Researcher: What surface does this nanobody cover on the DUF427 domain-containing protein from Acuticoccus?

The target is: MPNPAPGFRARPDHKVLVDSGPDAVTVRYGDAIVAASTAGLVVREDGYPARAYVPRDDVDVQLIPSEHTTYCPFKGRTVYFHVTVAGTRLADAAWSYPEPYDEMERIAGHVAFDDRFEIAIG

The starting binder is: ELQLVESGGGLVQAGGSLTVSCAASGFTFSKAPLGWSRQAPGKERELVAYIFSDGAALYEDTVKGRFTISRDNAKNTLYLQMNSLKPEDTAMYYCARYAPDPSGGDYWGQGTQVTVSG

Folding the sequences together gives this model.
């Protein structure tokens, strides 16, 4: 069933691009590897820094469901996770779009991490 | 400190009209996407209307044509005009500031109660 993003109706020129990187994506917290993937995606959106999304199965740490959520009229509604790494719990530090709009379907099943993590692409 | 304070809720007869307002502070109001959500007893919170910084608006299907979201950037105030109210519109109405990047998080006010009697 089609699920187009309503944001493009109001903002048809807004650009959100999903790129497959052939390069590795590595997410770190200090010396700890949080995720490492060769199947990561990079989302490039007008007005925002690029954001890496890694497959859920490539996340090597515990993700604890949170009650926190956000909404984007181009991507959909998030679910958030607390991230436990190296004995530290980082509240609401990761998110995913479990049911993204059609234009963003490629990021389904992927997880993004906030700026507390060191994220390397390449 | 980010603050969102809703007002204007109350009891209204079915078919009536009501405007709720949200006074905002602690962020650059004119650049933020904003919205209204509502939560009826025993139900999950749902998006009612969303407004971009430039004033373009989106509505949940069941309120489309009856509700109008607007923003006054000079007064840092968000509005929801509700017309042709129905008992199923009864809910706590929450003002929201949406983060365009999820790393920033969304923020919510305390809500204002709207009760529509049939």
């Amino acid at each position: 069933m089609p699920n187009p993003a309503p944001g493009f109706r109001a903002r048809p020129d807004h650009k959100v691009l999903v790129d497959s990187g052939p390069d590795a994506v590595t997410v770190r917290y200090g010396d700890a590897i949080v995720a490492a993937s060769t199947a990561g995606l990079v989302v490039r959106e007008d007005g925002y820094p690029a954001r890496a999304y890694v497959p859920r199965d490539d996340v090597d740490v515990q993700l604890i469901p949170s009650e926190h959520t956000t909404y984007c009229p181009f991507k959909g509604r998030t679910v958030y996770f607390h991230v436990t790494v190296a004995g530290t719990r980082l509240a609401d530090a990761a998110w995913s779009y479990p049911e993204p709009y059609d234009e963003m379907e490629r990021i389904a099943g992927h997880v993004a991490f906030d700026d507390r993590f060191e994220i390397a692409i390449g | 400190e980010l603050q969102l304070v809703e007002s204007g809720g109350g009891l209204v007869q079915a078919g009536g009209s009501l405007t709720v307002s949200c006074a905002a502070s602690g962020f650059t109001f004119s650049k933020a996407p904003l919205g209204w959500s509502r939560q009826a007893p025993g139900k999950e919170r749902e998006l009612v209307a969303y407004i971009f910084s430039d004033g373009a608006a989106l509505y949940e299907d069941t309120v489309k044509g009856r509700f109008t979201i607007s923003r006054d950037n000079a007064k840092n105030t968000l509005y929801l005009q509700m017309n042709s109210l129905k008992p199923e519109d009864t809910a706590m109405y929450y003002c929201a500031r949406y983060a365009p990047d999820p790393s920033g998080g969304d923020y919510w006010g305390q809500g204002t109660q709207v009760t529509v009697s049939g």

Modeller: Mostly loops, including the target's Tyr48, Tyr71, Pro73 and Phe74, flanked by a helix bearing Pro6 and Ala10 and strands bearing Arg51, Tyr80 and Trp95. The binder meets them chiefly through CDR2 and CDR3. Numbering is sequential along each chain. All structures and binding effects here are predictions, not measurements.

Researcher: With the starting binder as the baseline, is S53E plus S103N harmful or helpful to the complex?

Modeller: Neither; it is predicted to be roughly neutral, so the baseline stays. Binder position 53 in CDR2 has no stable contact either way. In CDR3, Ser103 rests against target Trp95 and Asp114, while asparagine only brushes Asp114 and Asp115, suggesting that this packing is dispensable.

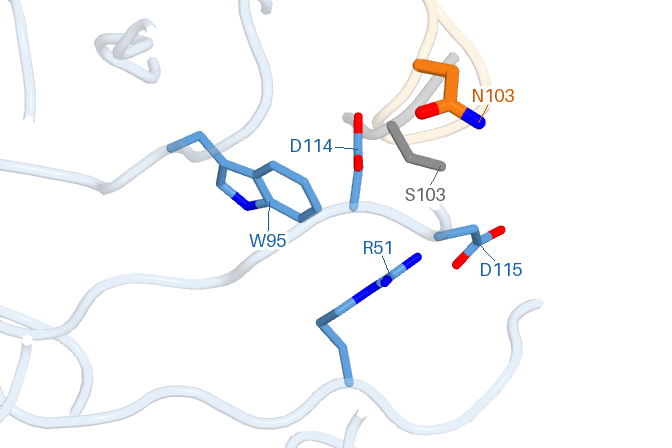
S103N near target Trp95, Asp114 and Asp115, with the old side chain gray, the new one orange and target residues blue. Dashes in these pictures mark polar contacts in a single prediction; a bond that most other predictions lack is treated as absent in the text.

Researcher: Should I expect L58W to boost binding?

Modeller: No, expect a large decline. Binder Leu58 in CDR2 lies against target Pro6. With tryptophan, the binder cannot be placed reliably, so its new contacts are unknown. The double ring may be too bulky beside the helix.

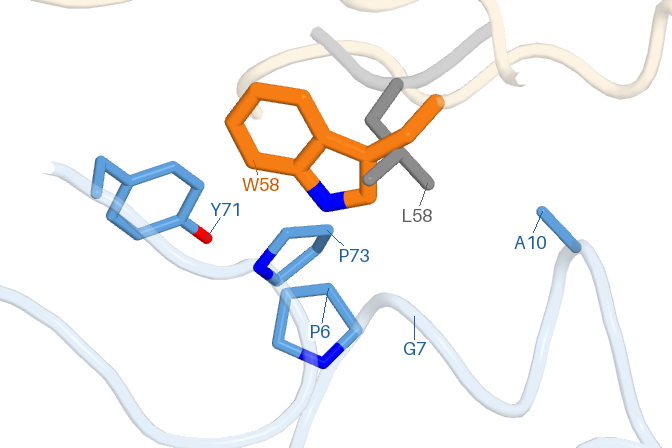
L58W beside target Pro6, Ala10 and Pro73.

Researcher: Is the candidate with Y50L, D54G, A56I and L58N predicted to strengthen or weaken binding?

Modeller: Predicted to weaken it greatly, with no dependable binding mode. These CDR2 replacements remove the binder's Tyr50 ring from target Tyr71 and Pro73, its Asp54 salt bridge to target Arg11, and its leucine against target Pro6. Any of those losses could matter.

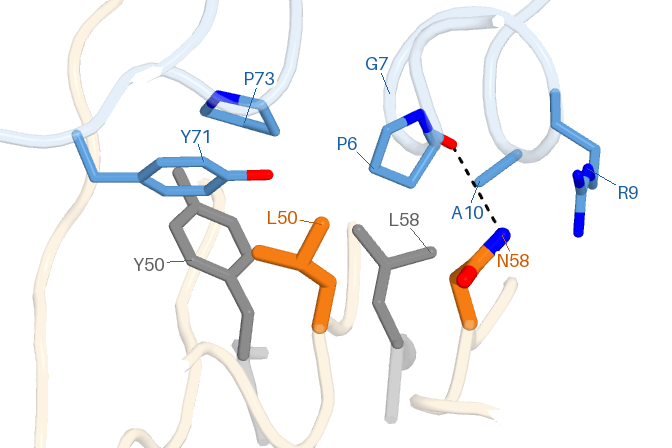
L58N and Y50L with target Pro6, Tyr71 and Pro73.

Researcher: Is the candidate with Y50F, F52I, D101N and G105R a stronger binder than the baseline?

Modeller: No, it is predicted to be much weaker, and its placement is uncertain. Binder Phe52 normally nestles among target Ala10, Arg11, Pro73 and Phe74, while binder Asp101 pairs with target Arg51. Losing the ring or the charge might hurt, but the effects cannot be separated.

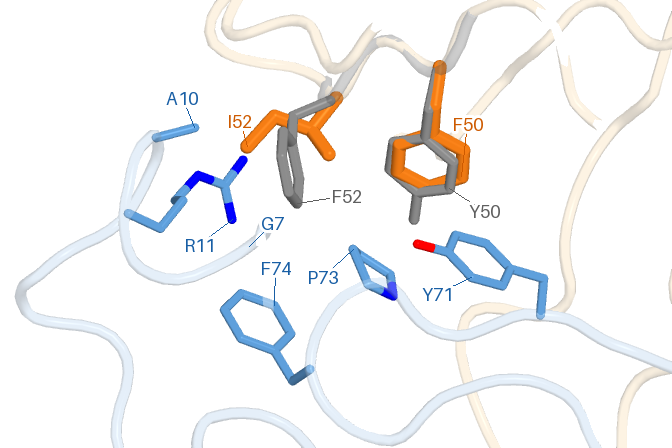
F52I and Y50F overlaid on the baseline pose, with target Arg11, Tyr71, Pro73 and Phe74.

Researcher: Weaker or stronger: the binder with L58I and G105S?

Modeller: Stronger in the prediction, and it becomes the baseline. Binder Ile58 keeps target Pro6 and adds Ala10 and Pro73. Binder Ser105 only grazes target Thr70, much as glycine grazes His68 and Thr70, and binder Ser103 loosens from target Trp95. Isoleucine branches nearer the backbone and may fit this nonpolar patch better, though neither replacement is tested alone.

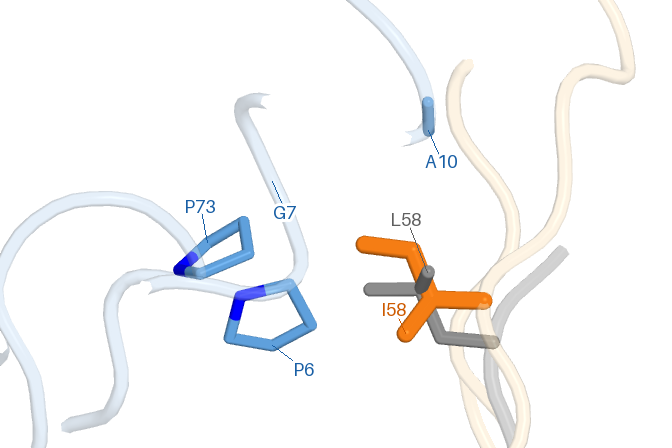
L58I with target Pro6, Ala10 and Pro73.

Researcher: Is F52Q harmful or helpful to this complex?

Modeller: Harmful, and severely so in the prediction. In the baseline, binder Phe52 sits against target Arg11, Pro73 and Phe74. Glutamine yields no trustworthy arrangement, probably because a flexible, polar amide cannot supply the broad nonpolar face that suits proline and phenylalanine neighbours.

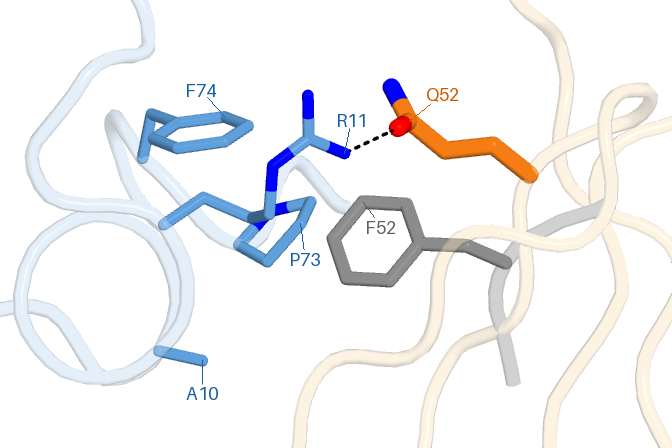
F52Q beside target Arg11, Pro73 and Phe74.

Researcher: Should I expect F52Y, P100F, P102M and S103R together to boost binding?

Modeller: No, expect a steep decline, with no settled pose. Binder Pro100 contacts target Tyr48 through packing and a backbone hydrogen bond. Binder Pro102 lies on target Trp95, its backbone bonding to target Tyr80. Replacing both prolines may loosen CDR3, although the other replacements could also be responsible.

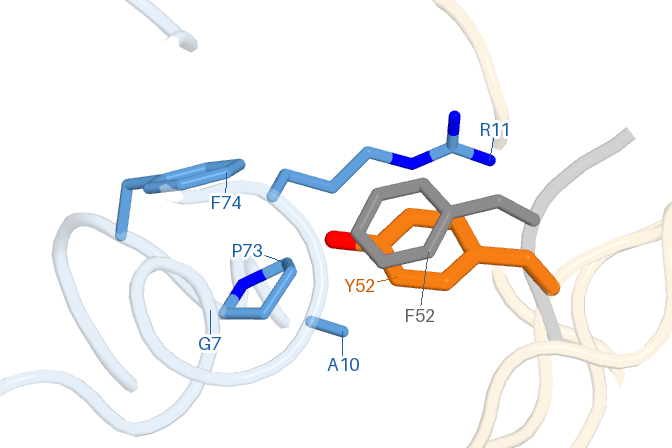
F52Y with target Ala10, Arg11, Pro73 and Phe74.

Researcher: Is the candidate with F52T, D54Q, A56Y and Y98W predicted to strengthen or weaken binding?

Modeller: Predicted to weaken it sharply, leaving the new contacts unresolved. The binder loses both the ring and the negative charge that engage target Arg11, and gains bulk nearby at position 56. Tryptophan might also fit poorly where binder Tyr98 meets target Tyr71.

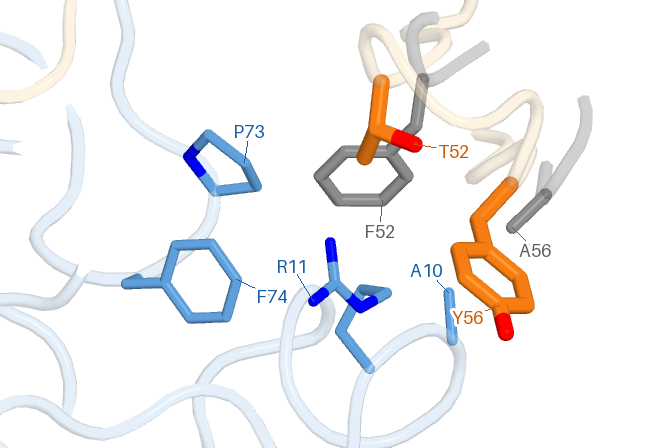
F52T and A56Y near target Ala10, Arg11, Pro73 and Phe74.

Researcher: Is the I58E candidate a stronger binder than the baseline?

Modeller: No, it is computed to be far weaker, without a reliable pose. Binder Ile58 covers target Pro6, Ala10 and Pro73. Their nonpolar side chains presumably offer glutamate nothing in return for stripping water from its charge.

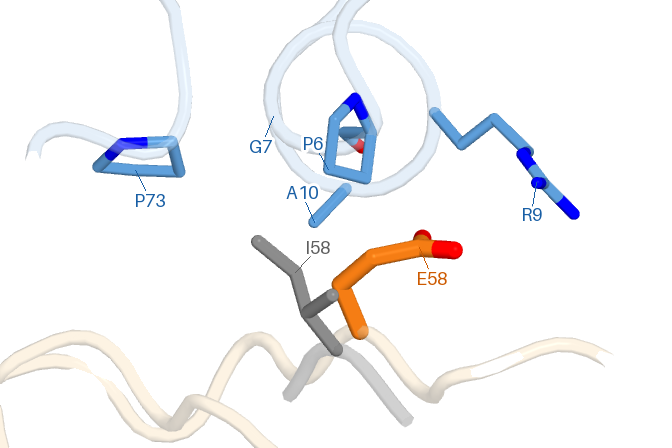
I58E beside target Pro6, Ala10 and Pro73.

Researcher: Weaker or stronger: the binder with F52I and I58L?

Modeller: Much weaker, by prediction, and its docking is unclear. Binder Phe52 and Ile58 both lean on target Pro73. The replacements remain hydrophobic, which suggests that shape matters here as well as greasiness.

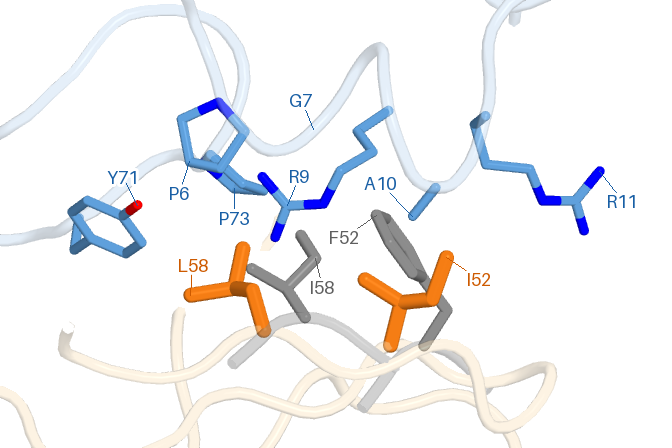
I58L and F52I with target Pro6, Ala10, Arg11 and Pro73.

Researcher: Is combining F52Y, A56Y, P100L and G104P harmful or helpful?

Modeller: Very harmful, as modelled, with no convincing complex. It alters the binder's ring against target Pro73 and Phe74 and its proline against target Tyr48. Binder Ala56 and Gly104 make only glancing contacts, but added bulk or a stiffer backbone could still interfere. No single cause can be assigned.

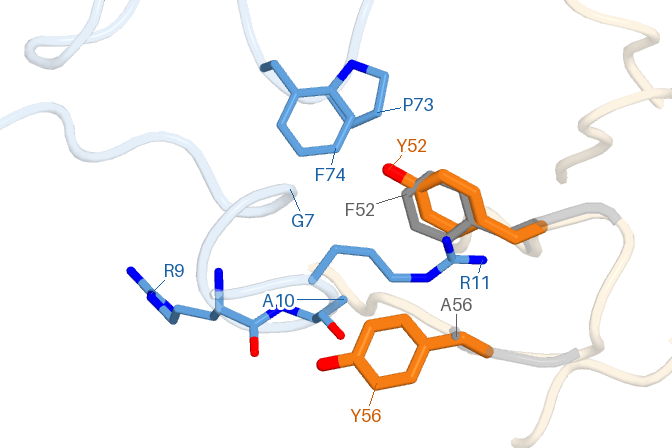
F52Y and A56Y overlaid on the baseline pose, near target Arg11, Pro73 and Phe74.

Researcher: Should I expect P100A to boost binding?

Modeller: Yes, a boost is predicted, and Ala100 joins the baseline. This CDR3 residue keeps the backbone hydrogen bond to target Tyr48 but gives up proline's packing there. The contacts do not explain the gain; perhaps alanine lets the loop settle more comfortably.

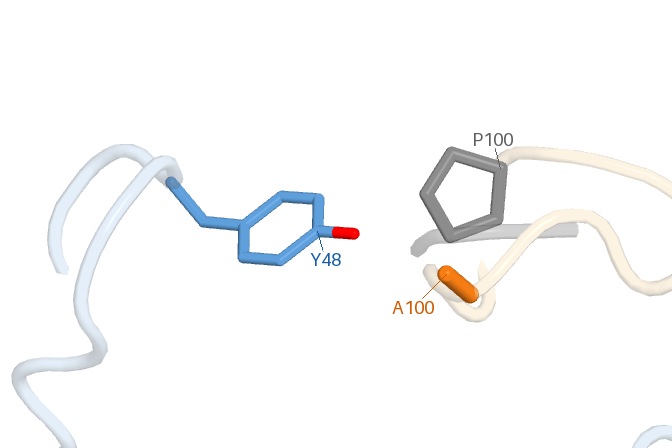
P100A beside target Tyr48.

Researcher: Is the candidate with D54E, A100D, D101G and S105P predicted to strengthen or weaken binding?

Modeller: Predicted to weaken it heavily, with no well-defined pose. Glycine removes the binder's Asp101 side chain, which touches target Tyr48 and pairs with Arg51. Lengthening binder Asp54 may disturb its bridge to target Arg11, and the new glycine and proline could reshape CDR3.

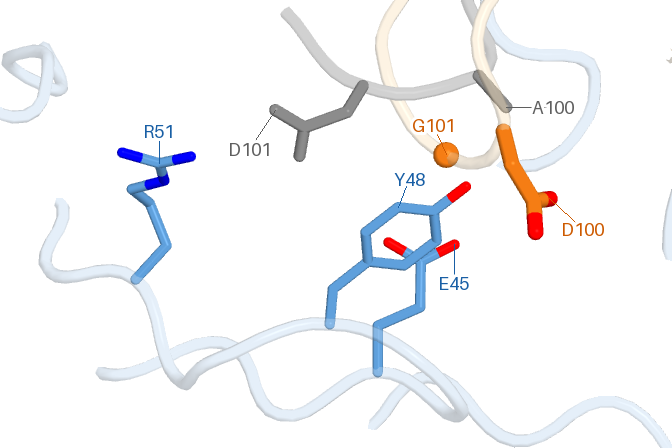
A100D and D101G overlaid on the baseline pose, with target Glu45, Tyr48 and Arg51.

Researcher: Is the candidate with S103T, G104D, S105R and D106E a stronger binder than the baseline?

Modeller: Yes, it is predicted to be stronger, and all these CDR3 replacements carry forward. Where serine only skims the surface, binder Arg105 lies against target His68, hydrogen bonds to it and forms a salt bridge with target Asp92. Binder Glu106 preserves aspartate's packing with target Thr70 and hydrogen bond to the Tyr71 backbone, and adds a salt bridge to target Arg77.

Binder positions 103 and 104 remain peripheral. Elsewhere, binder Ala99 gains contact with target Thr70, while binder Asp101 loses its bridge to target Arg51. Longer side chains reaching opposite charges plausibly explain the gain, but the credit belongs to the group.

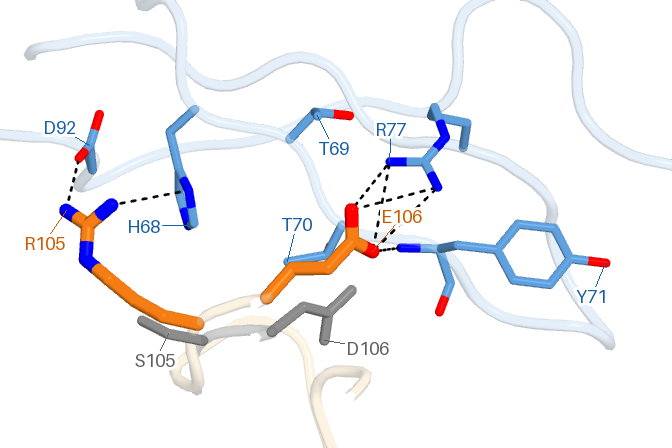
D106E and S105R with target His68, Thr70, Tyr71, Arg77 and Asp92.

Researcher: Weaker or stronger: the binder with F52Y, I58L, Y98L and E106K?

Modeller: Far weaker in the prediction, with its position in doubt. Lysine at binder position 106 would face target Arg77 with a like charge. The other replacements alter packing around target Tyr71 and Pro73, so repulsion is only one possible cause.

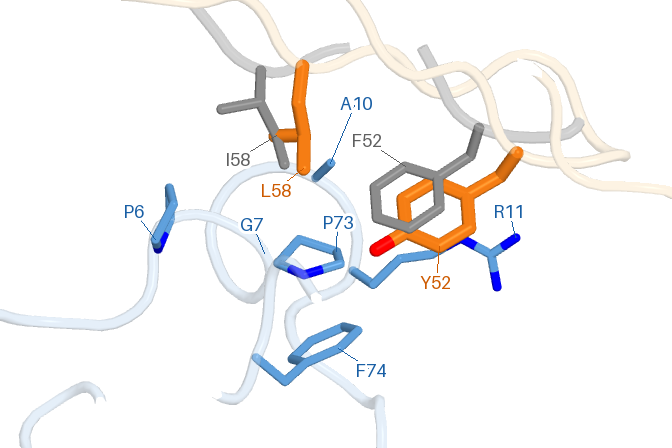
F52Y and I58L near target Pro6, Arg11, Pro73 and Phe74.

Researcher: Is F52Y alone harmful or helpful?

Modeller: Harmful, with a large predicted loss. Binder Tyr52 keeps target Arg11 and picks up Ala10, but loses Pro73 and Phe74. A new salt bridge from binder Asp61 to target Arg9 does not compensate. The site seems unable to accommodate the added hydroxyl, which may also contribute to the earlier losses involving F52Y.

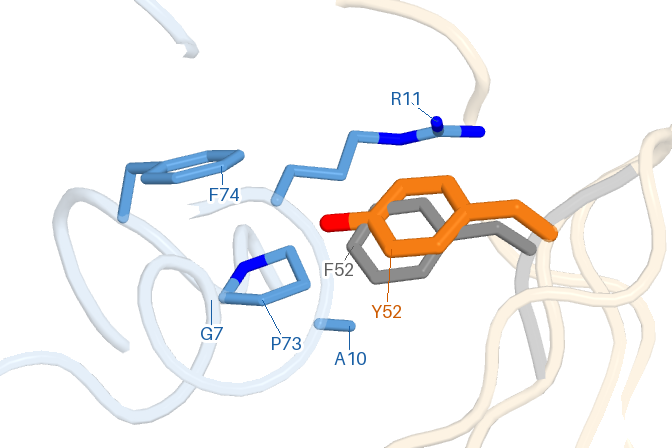
F52Y beside target Ala10, Arg11, Pro73 and Phe74.

Researcher: Should I expect A56M, I58K, Y98T and T103K to boost binding?

Modeller: No, expect a major decline, and no clear geometry emerges. Binder Lys58 would bring charge to the patch of target Pro6, Ala10 and Pro73, and binder Thr98 lacks the ring that meets target Tyr71. Either could hurt, as could enlarging the lightly engaged binder positions 56 and 103.

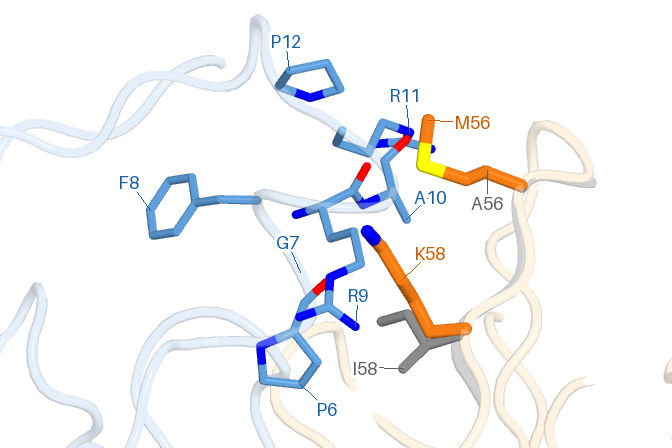
I58K and A56M overlaid on the baseline pose, near target Pro6, Arg9, Ala10 and Arg11.

Researcher: Is the Y98F candidate predicted to strengthen or weaken binding?

Modeller: Neither; predicted binding stays about the same, and the baseline keeps Tyr98. Either ring at this CDR3 position rests against target Tyr71, so the hydroxyl appears to add little.

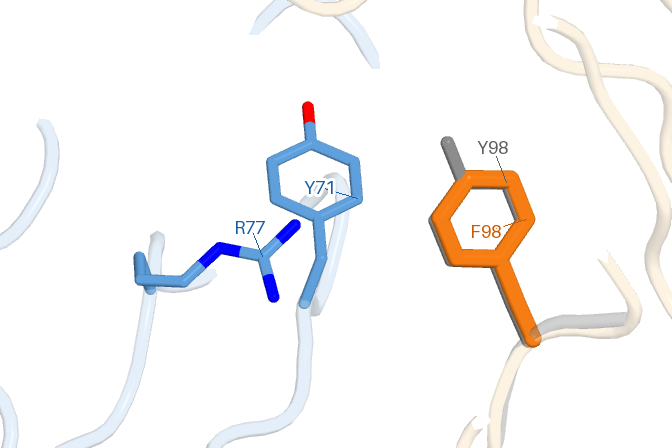
Y98F with target Tyr71 and Arg77.

Researcher: Which design is best overall?

Modeller: The one carrying L58I, P100A, S103T, G104D, G105R and D106E relative to the start. It is predicted to bind far better than the starting binder, with a confidently modelled interface.

Its sequence is: ELQLVESGGGLVQAGGSLTVSCAASGFTFSKAPLGWSRQAPGKERELVAYIFSDGAAIYEDTVKGRFTISRDNAKNTLYLQMNSLKPEDTAMYYCARYAADPTDREYWGQGTQVTVSG

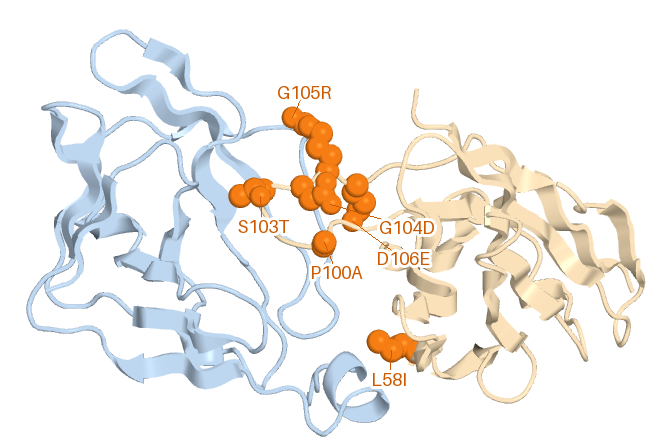
The whole final complex, with the target pale blue, the binder pale orange and side chains that differ from the start as orange spheres.

Researcher: What does this target want from a binder?

Modeller: The predictions favor closely fitted nonpolar side chains around target Tyr71 and Pro73. On the binder, that means phenylalanine at 52, isoleucine at 58 and either tyrosine or phenylalanine at 98. Binder Leu47 and Tyr50 complete that patch and Asp54 pairs with target Arg11, though none of these is tested alone.

In CDR3, they favor alanine over proline at 100, with its backbone bonded to target Tyr48, while the retained Pro102 meets target Tyr80 and Trp95. They also favor the group containing binder Arg105 and Glu106, whose charges complement target Asp92 and Arg77.

They argue most directly against glutamine or tyrosine at binder position 52, and tryptophan or glutamate at 58. Reversing the charge at 106 looks risky too, on evidence from a combined change. Overall, they favor a snug hydrophobic centre, with charges placed where the target offers an opposite partner.